The target is an extracellular deoxyribonuclease, an enzyme that cuts DNA outside the cell, and the sequence used may represent just one domain of it. The binder is a nanobody of 116 residues.

Target sequence: MSVRCLALLFLLLAMGAQADAPRTFNEAKKVAWKLYAPQSTEFYCGCKYTGNKVNLSACGYVPRKNAKRAARIEWEHIVPAWQIGHQRQCWQEGGRKNCTRYDPTYQKAEADLHNLVPSIGEVNGDRSNFSFGWLPEQSGQYGSCLTQVDFKAKKVMPRPSIRGMIARTYFYMSKQYGLRLSKQDRQLYEAWNKTYPVQAWERQRNQSVACVMGRGNEFVGPVNLKACG

Starting nanobody: EVQLVESGGGQVETGGSLRLSCQASGSTFGIESMAWFRQRPGKEREFVATILLNEPGITYGSSVKGRFTISRDNAKSTVYLQMNSLKPEDTAVYYCYAQLDLDSSWGQGTQVTVSS

Here is the predicted structure of the unmutated complex.
Amino acid sequence: MSVRCLALLFLLLAMGAQADAPRTFNEAKKVAWKLYAPQSTEFYCGCKYTGNKVNLSACGYVPRKNAKRAARIEWEHIVPAWQIGHQRQCWQEGGRKNCTRYDPTYQKAEADLHNLVPSIGEVNGDRSNFSFGWLPEQSGQYGSCLTQVDFKAKKVMPRPSIRGMIARTYFYMSKQYGLRLSKQDRQLYEAWNKTYPVQAWERQRNQSVACVMGRGNEFVGPVNLKACG
Amino acid sequence: EVQLVESGGGQVETGGSLRLSCQASGSTFGIESMAWFRQRPGKEREFVATILLNEPGITYGSSVKGRFTISRDNAKSTVYLQMNSLKPEDTAVYYCYAQLDLDSSWGQGTQVTVSS
Repeated sequence: MSVRCLALLFLLLAMGAQADAPRTFNEAKKVAWKLYAPQSTEFYCGCKYTGNKVNLSACGYVPRKNAKRAARIEWEHIVPAWQIGHQRQCWQEGGRKNCTRYDPTYQKAEADLHNLVPSIGEVNGDRSNFSFGWLPEQSGQYGSCLTQVDFKAKKVMPRPSIRGMIARTYFYMSKQYGLRLSKQDRQLYEAWNKTYPVQAWERQRNQSVACVMGRGNEFVGPVNLKACG
Repeated sequence: EVQLVESGGGQVETGGSLRLSCQASGSTFGIESMAWFRQRPGKEREFVATILLNEPGITYGSSVKGRFTISRDNAKSTVYLQMNSLKPEDTAVYYCYAQLDLDSSWGQGTQVTVSS
């Protein structure tokens, strides 16, 4: 059989190798930059960005105290790394760094693109590992950005359009990686999932992420892995 | 695509009042908030006020709190800015802004001039 027949067989085998999920957080971030390039809108405030630079004035963002950090994108874990890992043996023995090195389940969870979103760096830093929830009033903490952080309560109230997606990400991470949700968190996220239904952008994101991960977030809806390019 | 049209600008004396309107048209389904910004002569554009459209929530910039009131009429897809106790430093082009899930839209602006 000619070299051309071997090349066709090689092309079929190569096509199967493109669907590998990222194995590390750094690898996940590299893929995430590519996934978000067509729709470069950051998560917490809905601000457009180019490269890693955020156009703060165009979206009415006002820095709280760290304008340099506010002007760049950082990759946010919706379910924080601490919440993923702090009760695991690896974390108890040597913290996040030890989990990143030696715990395969933690490595997969940390690298899961369903849990990874672009964020204004200042908001990412201010959130830290705080829980999501309700706060009594809008503060204007970041100008027109509707997400707010209460440092005393250690709580973040996200803008309305991302609350449903946050809830569905927590359900996904809980089911996929065995993370326990408190009764309070489960009740909150059940309410947000009902109140804030899936939008078109969330379905489109679910499909795009699924093409890399090899699976969708079932709480968002179905995906078509055959349509992946 | 959302189009925003401001109206109600004009000239007023110090201590006076004006009411700005911003009507949204096009694909207004999915607007989560509308806001007012202003650009004073020689200054960067600054945040004035924001209102949520589908739940309670109002925020004001510190320089206008207590003097300006933002409100909405969802049936008309319109947001208002009631400006009371106006000062010369309130002179600016006032812009309407709409925040959607993944996008935003700006109006063309309306001039407010506060004379001494």

The site is made of loops and short stretches of helix. The target's loops supply residues in the regions Thr41 to Lys48, Cys59 to Val62 and Gln138 to Leu146, along with Arg159, Tyr196 and Gln199. Its helices supply Ser57, Ala58, Pro160 to Arg163, and Trp201. Both chains are numbered sequentially, without an antibody numbering scheme.

All structures here are models, and every verdict on binding is a prediction drawn from the modeled interface, not a measurement. Each mutant is built from and compared with the incumbent, the best design so far, which at first is the starting nanobody.

## Mutant 1: CDR2 and CDR3

G57N, Y97W and L102I together send computed binding sharply down. In the incumbent, Gly57 only grazes the target's Gln138, and Tyr97 rests on the target's Cys59. The binder's Leu102 lies against the target's Gln39, Thr41 and Trp201, and its backbone hydrogen-bonds to Gln39 and Thr41. The mutant cannot be placed reliably on the target, so there are no new contacts to inspect and no way to single out a swap.

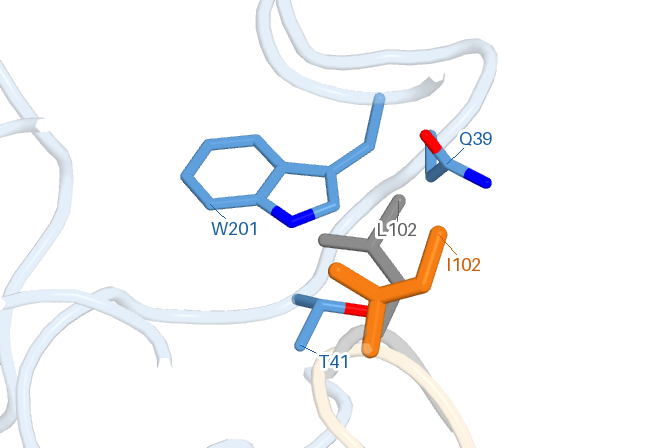
L102I near the target's Gln39, Thr41 and Trp201, with the old side chain in gray, the new one in orange and target residues in blue. Dashes in these pictures mark polar contacts in a single prediction; the text counts only contacts that most of the models share.

## Mutant 2: Three acidic residues

With E32W, D101R and D103N, computed binding again goes down steeply, and no dependable pose emerges. The incumbent's Glu32, in CDR1, forms a salt bridge with the target's Arg159 and hydrogen-bonds to its Ser161. In CDR3, Asp101 hydrogen-bonds to the target's Trp201, and Asp103 pairs with the target's Lys48. Removing these acids while placing an arginine near the target's Arg159 plausibly turns attraction into repulsion.

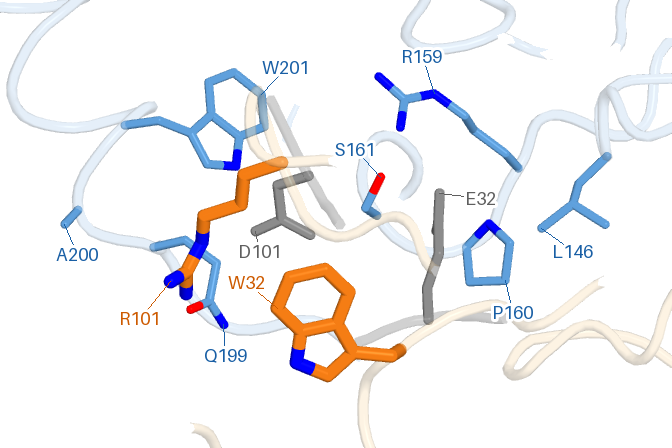
D101R and E32W, with the mutant laid onto the earlier design's pose, near the target's Leu146, Arg159, Ser161 and Trp201.

## Mutant 3: Positions 57 and 101

Pairing G57K with D101E brings computed binding down. The new Lys57 reaches the backbone of the target's Leu135 and Pro136 and touches its Met157. The binder's Glu101 keeps the charge of aspartate but hydrogen-bonds to the target's Gln199 instead of Trp201. Meanwhile, CDR2 loses packing against the target's Pro160 and Gly140, so the new contacts may come at the expense of the loop's existing fit.

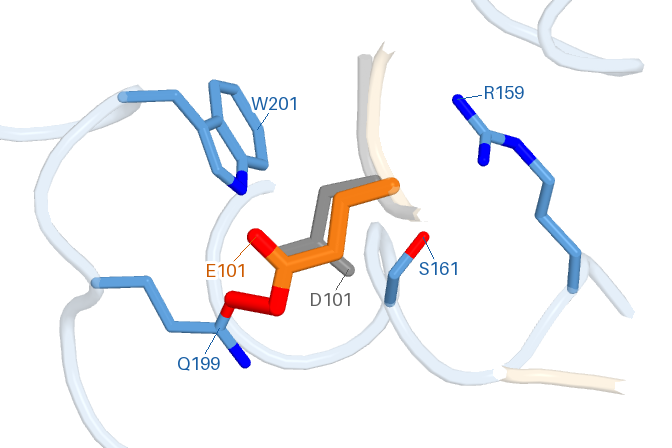
D101E beside the target's Arg159, Ser161, Gln199 and Trp201.

## Mutant 4: Position 101 alone

The single swap D101A drives computed binding strongly up, and this mutant becomes the incumbent. Alanine gives up the hydrogen bond to the target's Trp201, but still packs on that ring and keeps the backbone hydrogen bond to the target's Arg159. The binder's Leu100 gains its own backbone bond to Arg159, and the binder's Glu32 now packs against that arginine.

Why might losing a hydrogen bond help? A carboxylate pays heavily for shedding water, and a bond to a largely nonpolar tryptophan may not repay the cost. An uncharged side chain avoids that penalty.

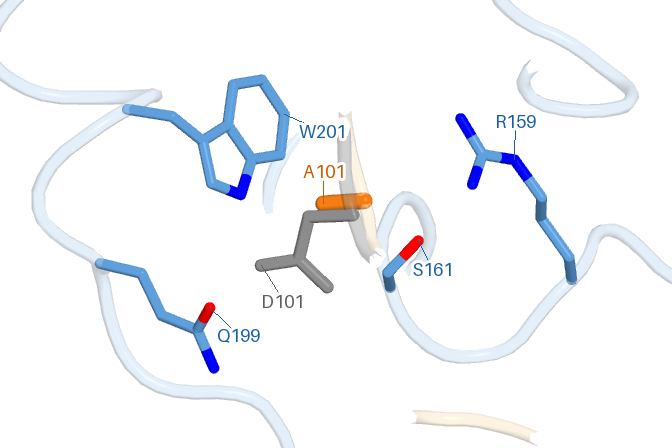
D101A beside the target's Arg159, Ser161, Gln199 and Trp201.

## Mutant 5: A pair of tyrosines

E32Y and A101Y produce a large drop in computed binding. The model finds no trustworthy pose, so the explanation must come from the old contacts. Tyrosine cannot reproduce the salt bridge from the binder's Glu32 to the target's Arg159, and its ring may be too large for the space Ala101 occupies beside the target's Trp201. Either could be responsible.

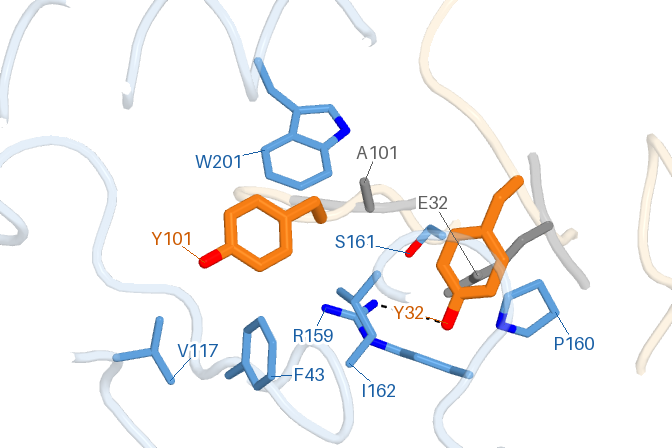
A101Y and E32Y near the target's Phe43, Arg159, Ser161, Ile162 and Trp201.

## Mutant 6: Positions 52, 58 and 104

Computed binding goes up with L52I, I58T and S104Y, and all three are carried into the new incumbent. In CDR3, Ser104 only brushes the target's Ala58, whereas Tyr104 spreads over its Lys48, Ala58 and Cys59. In CDR2, Ile52 keeps the contact with the target's Leu146 and trades Pro160 for Gln138, while the binder's position 58 remains marginal. The tyrosine's added coverage is an appealing explanation, but these swaps are not tested separately.

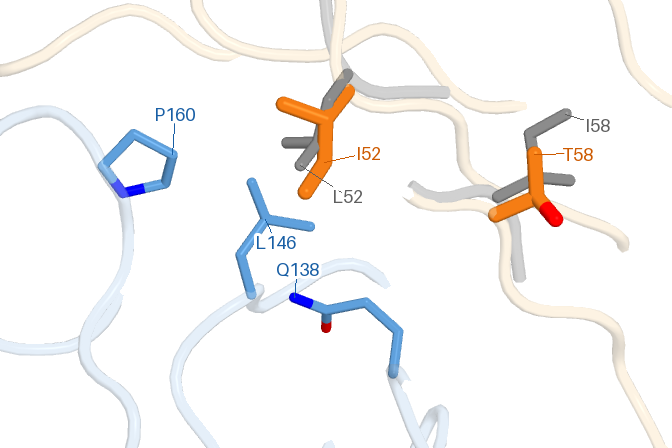
L52I and I58T near the target's Gln138, Leu146 and Pro160.

## Mutant 7: Position 55

E55L alone takes computed binding far down. The incumbent's Glu55, in CDR2, forms a salt bridge with the target's Arg163, hydrogen-bonds to its Tyr196 and packs on its Pro160. Leucine retains only the packing. The contrast with position 101 is instructive: this carboxylate has an oppositely charged partner, which probably makes it worth holding at the interface.

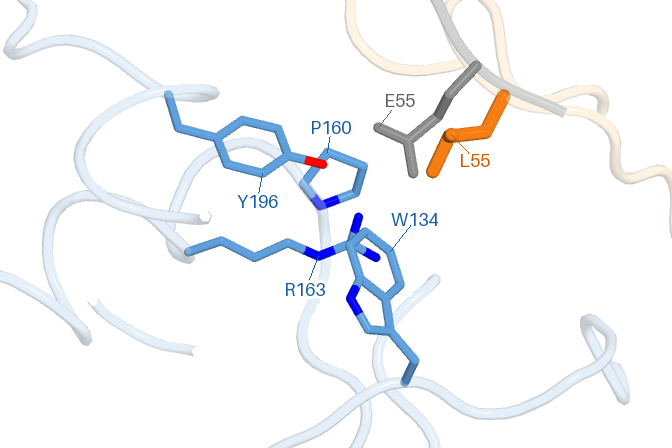
E55L among the target's Trp134, Pro160, Arg163 and Tyr196.

## Mutant 8: Position 28

After T28I, computed binding is essentially unchanged, and the incumbent stays. Neither threonine nor isoleucine at this CDR1 position makes lasting contact with the target, so the extra hydrophobic surface has nothing to pack against.

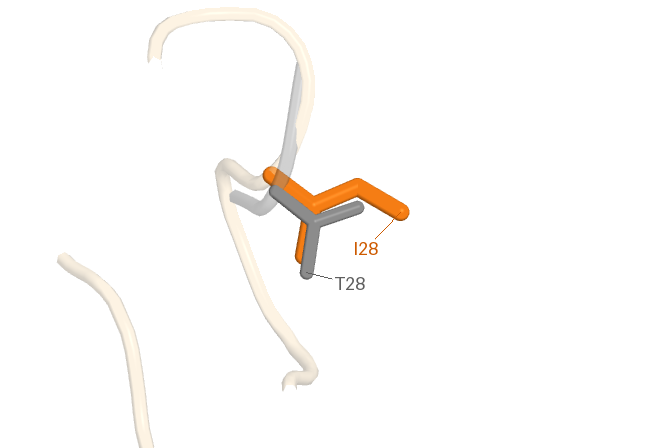
T28I, with no target residue close enough to be drawn.

## Mutant 9: Positions 58, 101 and 104

T58I, A101D and Y104N move computed binding down. The restored Asp101 recovers its hydrogen bond to the target's Trp201, but the binder's Leu100 loses its backbone bond to the target's Arg159, reversing what D101A did. Asn104 merely skims the surface that the tyrosine covers, and the binder's position 58 stays peripheral. The result fits a preference for an uncharged residue at 101 and a broad ring at 104, without separating the two.

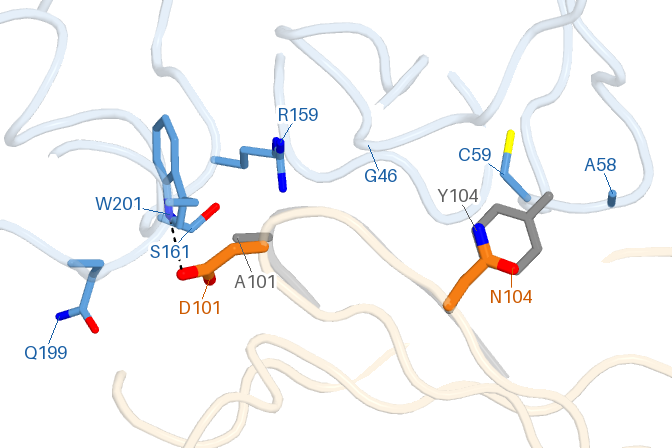
A101D and Y104N near the target's Ala58, Cys59, Arg159 and Trp201.

## Mutant 10: Positions 55 and 102

Combining E55L with L102D sends computed binding down by a wide margin. Leu55 again lacks the salt bridge to the target's Arg163. The binder's Asp102 hardly reaches the target's Thr41 and Trp201, where leucine packs, and the backbone bond to Thr41 disappears. Aspartate looks poorly suited to this surface, but E55L already causes a large loss alone, so the cost of L102D is uncertain.

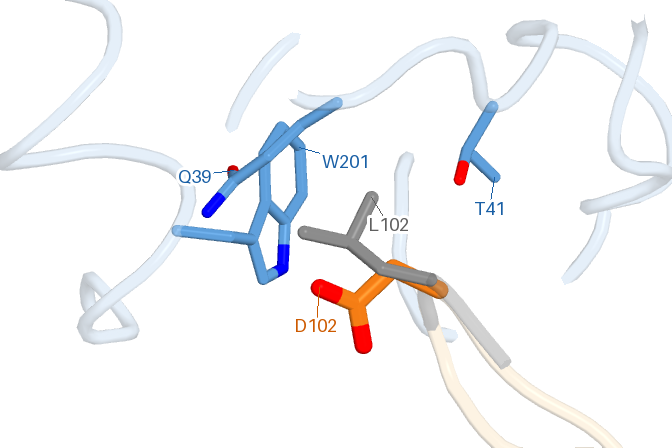
L102D near the target's Gln39, Thr41 and Trp201.

## Mutant 11: Positions 99 and 104

Q99R with Y104H lowers computed binding. The incumbent's Gln99 touches the target only lightly, while Arg99 hydrogen-bonds to the backbone of the target's Cys45, Cys59 and Ser144. However, His104 packs only on the target's Lys48, the binder's Tyr97 loses its bond to the target's Cys59 backbone, and the binder's Phe37 leaves the target's Ser144. The arginine may be displacing its neighbors, or the smaller ring may cover too little.

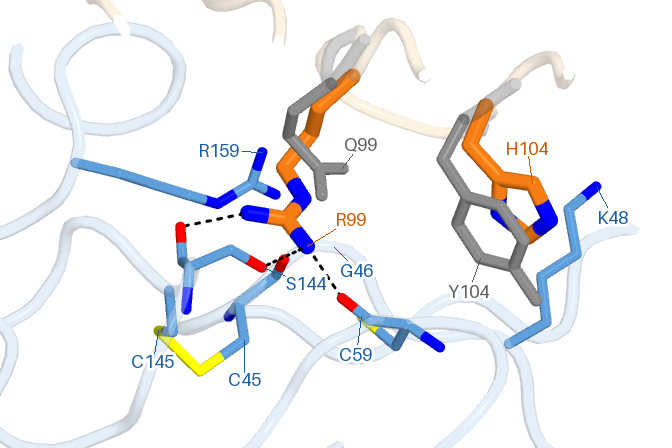
Q99R and Y104H near the target's Cys45, Lys48, Cys59 and Ser144.

## Mutant 12: Positions 101 to 103

Computed binding holds about level with A101L, L102F and D103Q, so the incumbent is retained. The binder's Leu101 and Phe102 preserve their predecessors' contacts, including packing on the target's Trp201. Its Gln103 loses the salt bridge to the target's Lys48. Either that bridge matters little here or the larger nonpolar side chains make up for it.

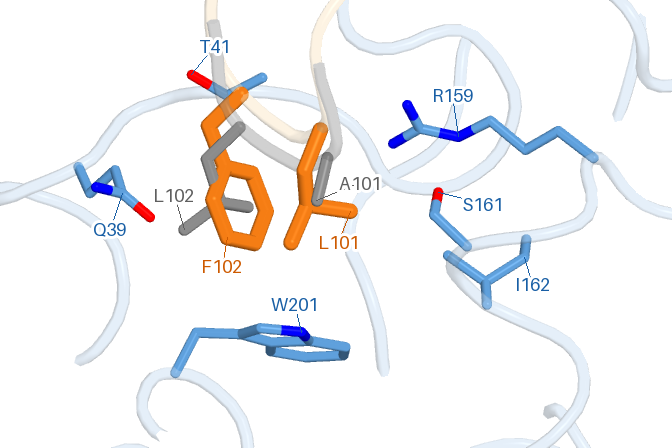
L102F and A101L near the target's Gln39, Thr41, Arg159 and Trp201.

## Mutant 13: Positions 101 and 102

A101I and L102W push computed binding up, and the pair enters the incumbent. Ile101 keeps the backbone bond to the target's Arg159 and packs on its Ser161 as well as Trp201. The binder's Trp102 gives up the target's Gln39 but reaches Phe43 and Ile162, while still holding Thr41 and Trp201. The indole appears to cover a hydrophobic patch that neither leucine nor phenylalanine spans. The binder's Leu100 loses its bond to the target's Arg159, so that bond is evidently not required. The gain belongs to the two swaps jointly.

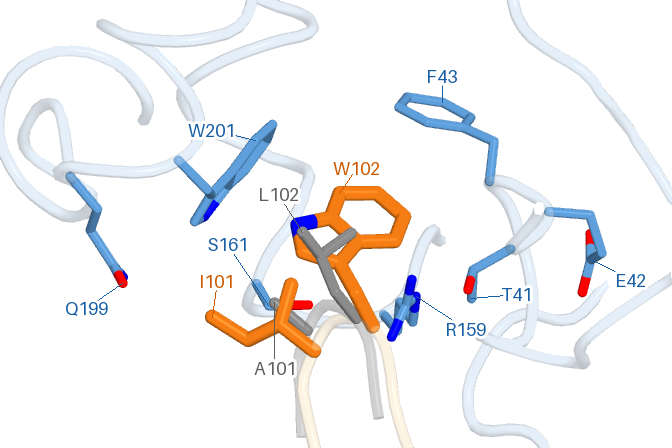
L102W and A101I near the target's Thr41, Phe43, Arg159, Ser161 and Trp201.

## Mutant 14: CDR1 and CDR2

With S33T, I52V and T59I, computed binding goes down. Thr33 touches the target's Leu146 just as serine does, but the shorter Val52 no longer reaches the target's Gln138, and Ile59 loses the target's Ser139. The binder's Glu32 and Glu55 also shed some packing. These modest changes may add up to a looser fit across both loops.

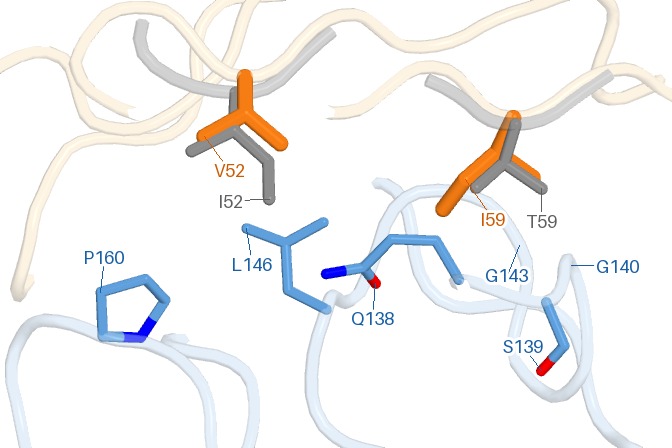
T59I and I52V near the target's Gln138, Ser139, Gly140 and Leu146.

## Mutant 15: Positions 52, 97 and 103

I52L, Y97P and D103E cause a steep fall in computed binding. The incumbent's Tyr97 packs on the target's Cys59, Gly60 and Ser144 and hydrogen-bonds to the Gly60 backbone. Proline does none of this and may distort the strand leading into CDR3. Glu103 keeps its charge yet misses the target's Lys48, and Leu52 loses the target's Gln138. Y97P is the likeliest cause, since earlier designs tolerate leucine at 52 and the loss of the Lys48 bridge, but it is not isolated.

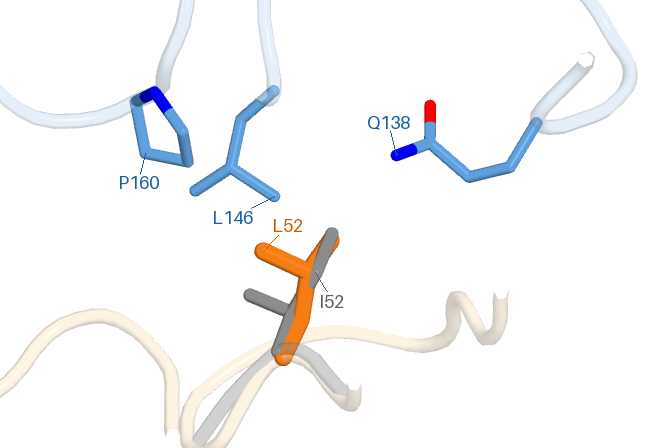
I52L near the target's Gln138, Leu146 and Pro160.

## What the target wants

The best design is mutant 13, which differs from the start by L52I, I58T, D101I, L102W and S104Y. Its computed binding is far above that of the starting nanobody, and its interface is modeled with confidence.

Final nanobody: EVQLVESGGGQVETGGSLRLSCQASGSTFGIESMAWFRQRPGKEREFVATIILNEPGTTYGSSVKGRFTISRDNAKSTVYLQMNSLKPEDTAVYYCYAQLIWDYSWGQGTQVTVSS

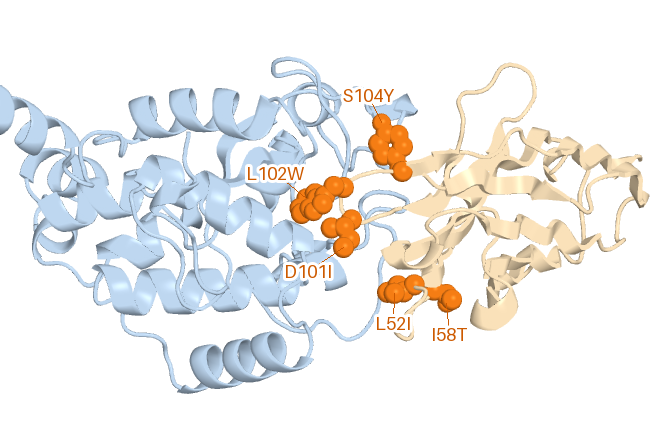
The whole final complex, with the target in pale blue, the binder in pale orange and the side chains that differ from the start as orange spheres.

The predictions favor acids where the target offers a positive partner. The clearest case is the binder's Glu55, facing the target's Arg163 and Tyr196. Keeping Glu32 against the target's Arg159 and Ser161 also looks prudent, though it is never changed alone. The bridge from the binder's Asp103 to the target's Lys48 seems more negotiable.

Around the target's Trp201, the predictions favor nonpolar side chains: an aliphatic residue at binder position 101, and tryptophan at 102 reaching toward the target's Phe43 and Ile162. Tyrosines at binder positions 97 and 104 cover the surface around the target's Cys59. The binder's Ile52 and Thr59 fit the loop carrying the target's Gln138, while framework residues Phe37, Phe47 and Trp106 add packing near the target's Ser144, Gly60 and Ala58.

The best-supported things to avoid are aspartate at binder position 101 and leucine in place of Glu55. With less certainty, the predictions also disfavor other charges or tyrosine at 101, aromatic rings at 32, replacing Tyr97, and smaller side chains at 104. New hydrogen bonds alone are a poor guide here, since the designs with the best predicted binding pair their charges and cover the target's nonpolar surface with nonpolar side chains.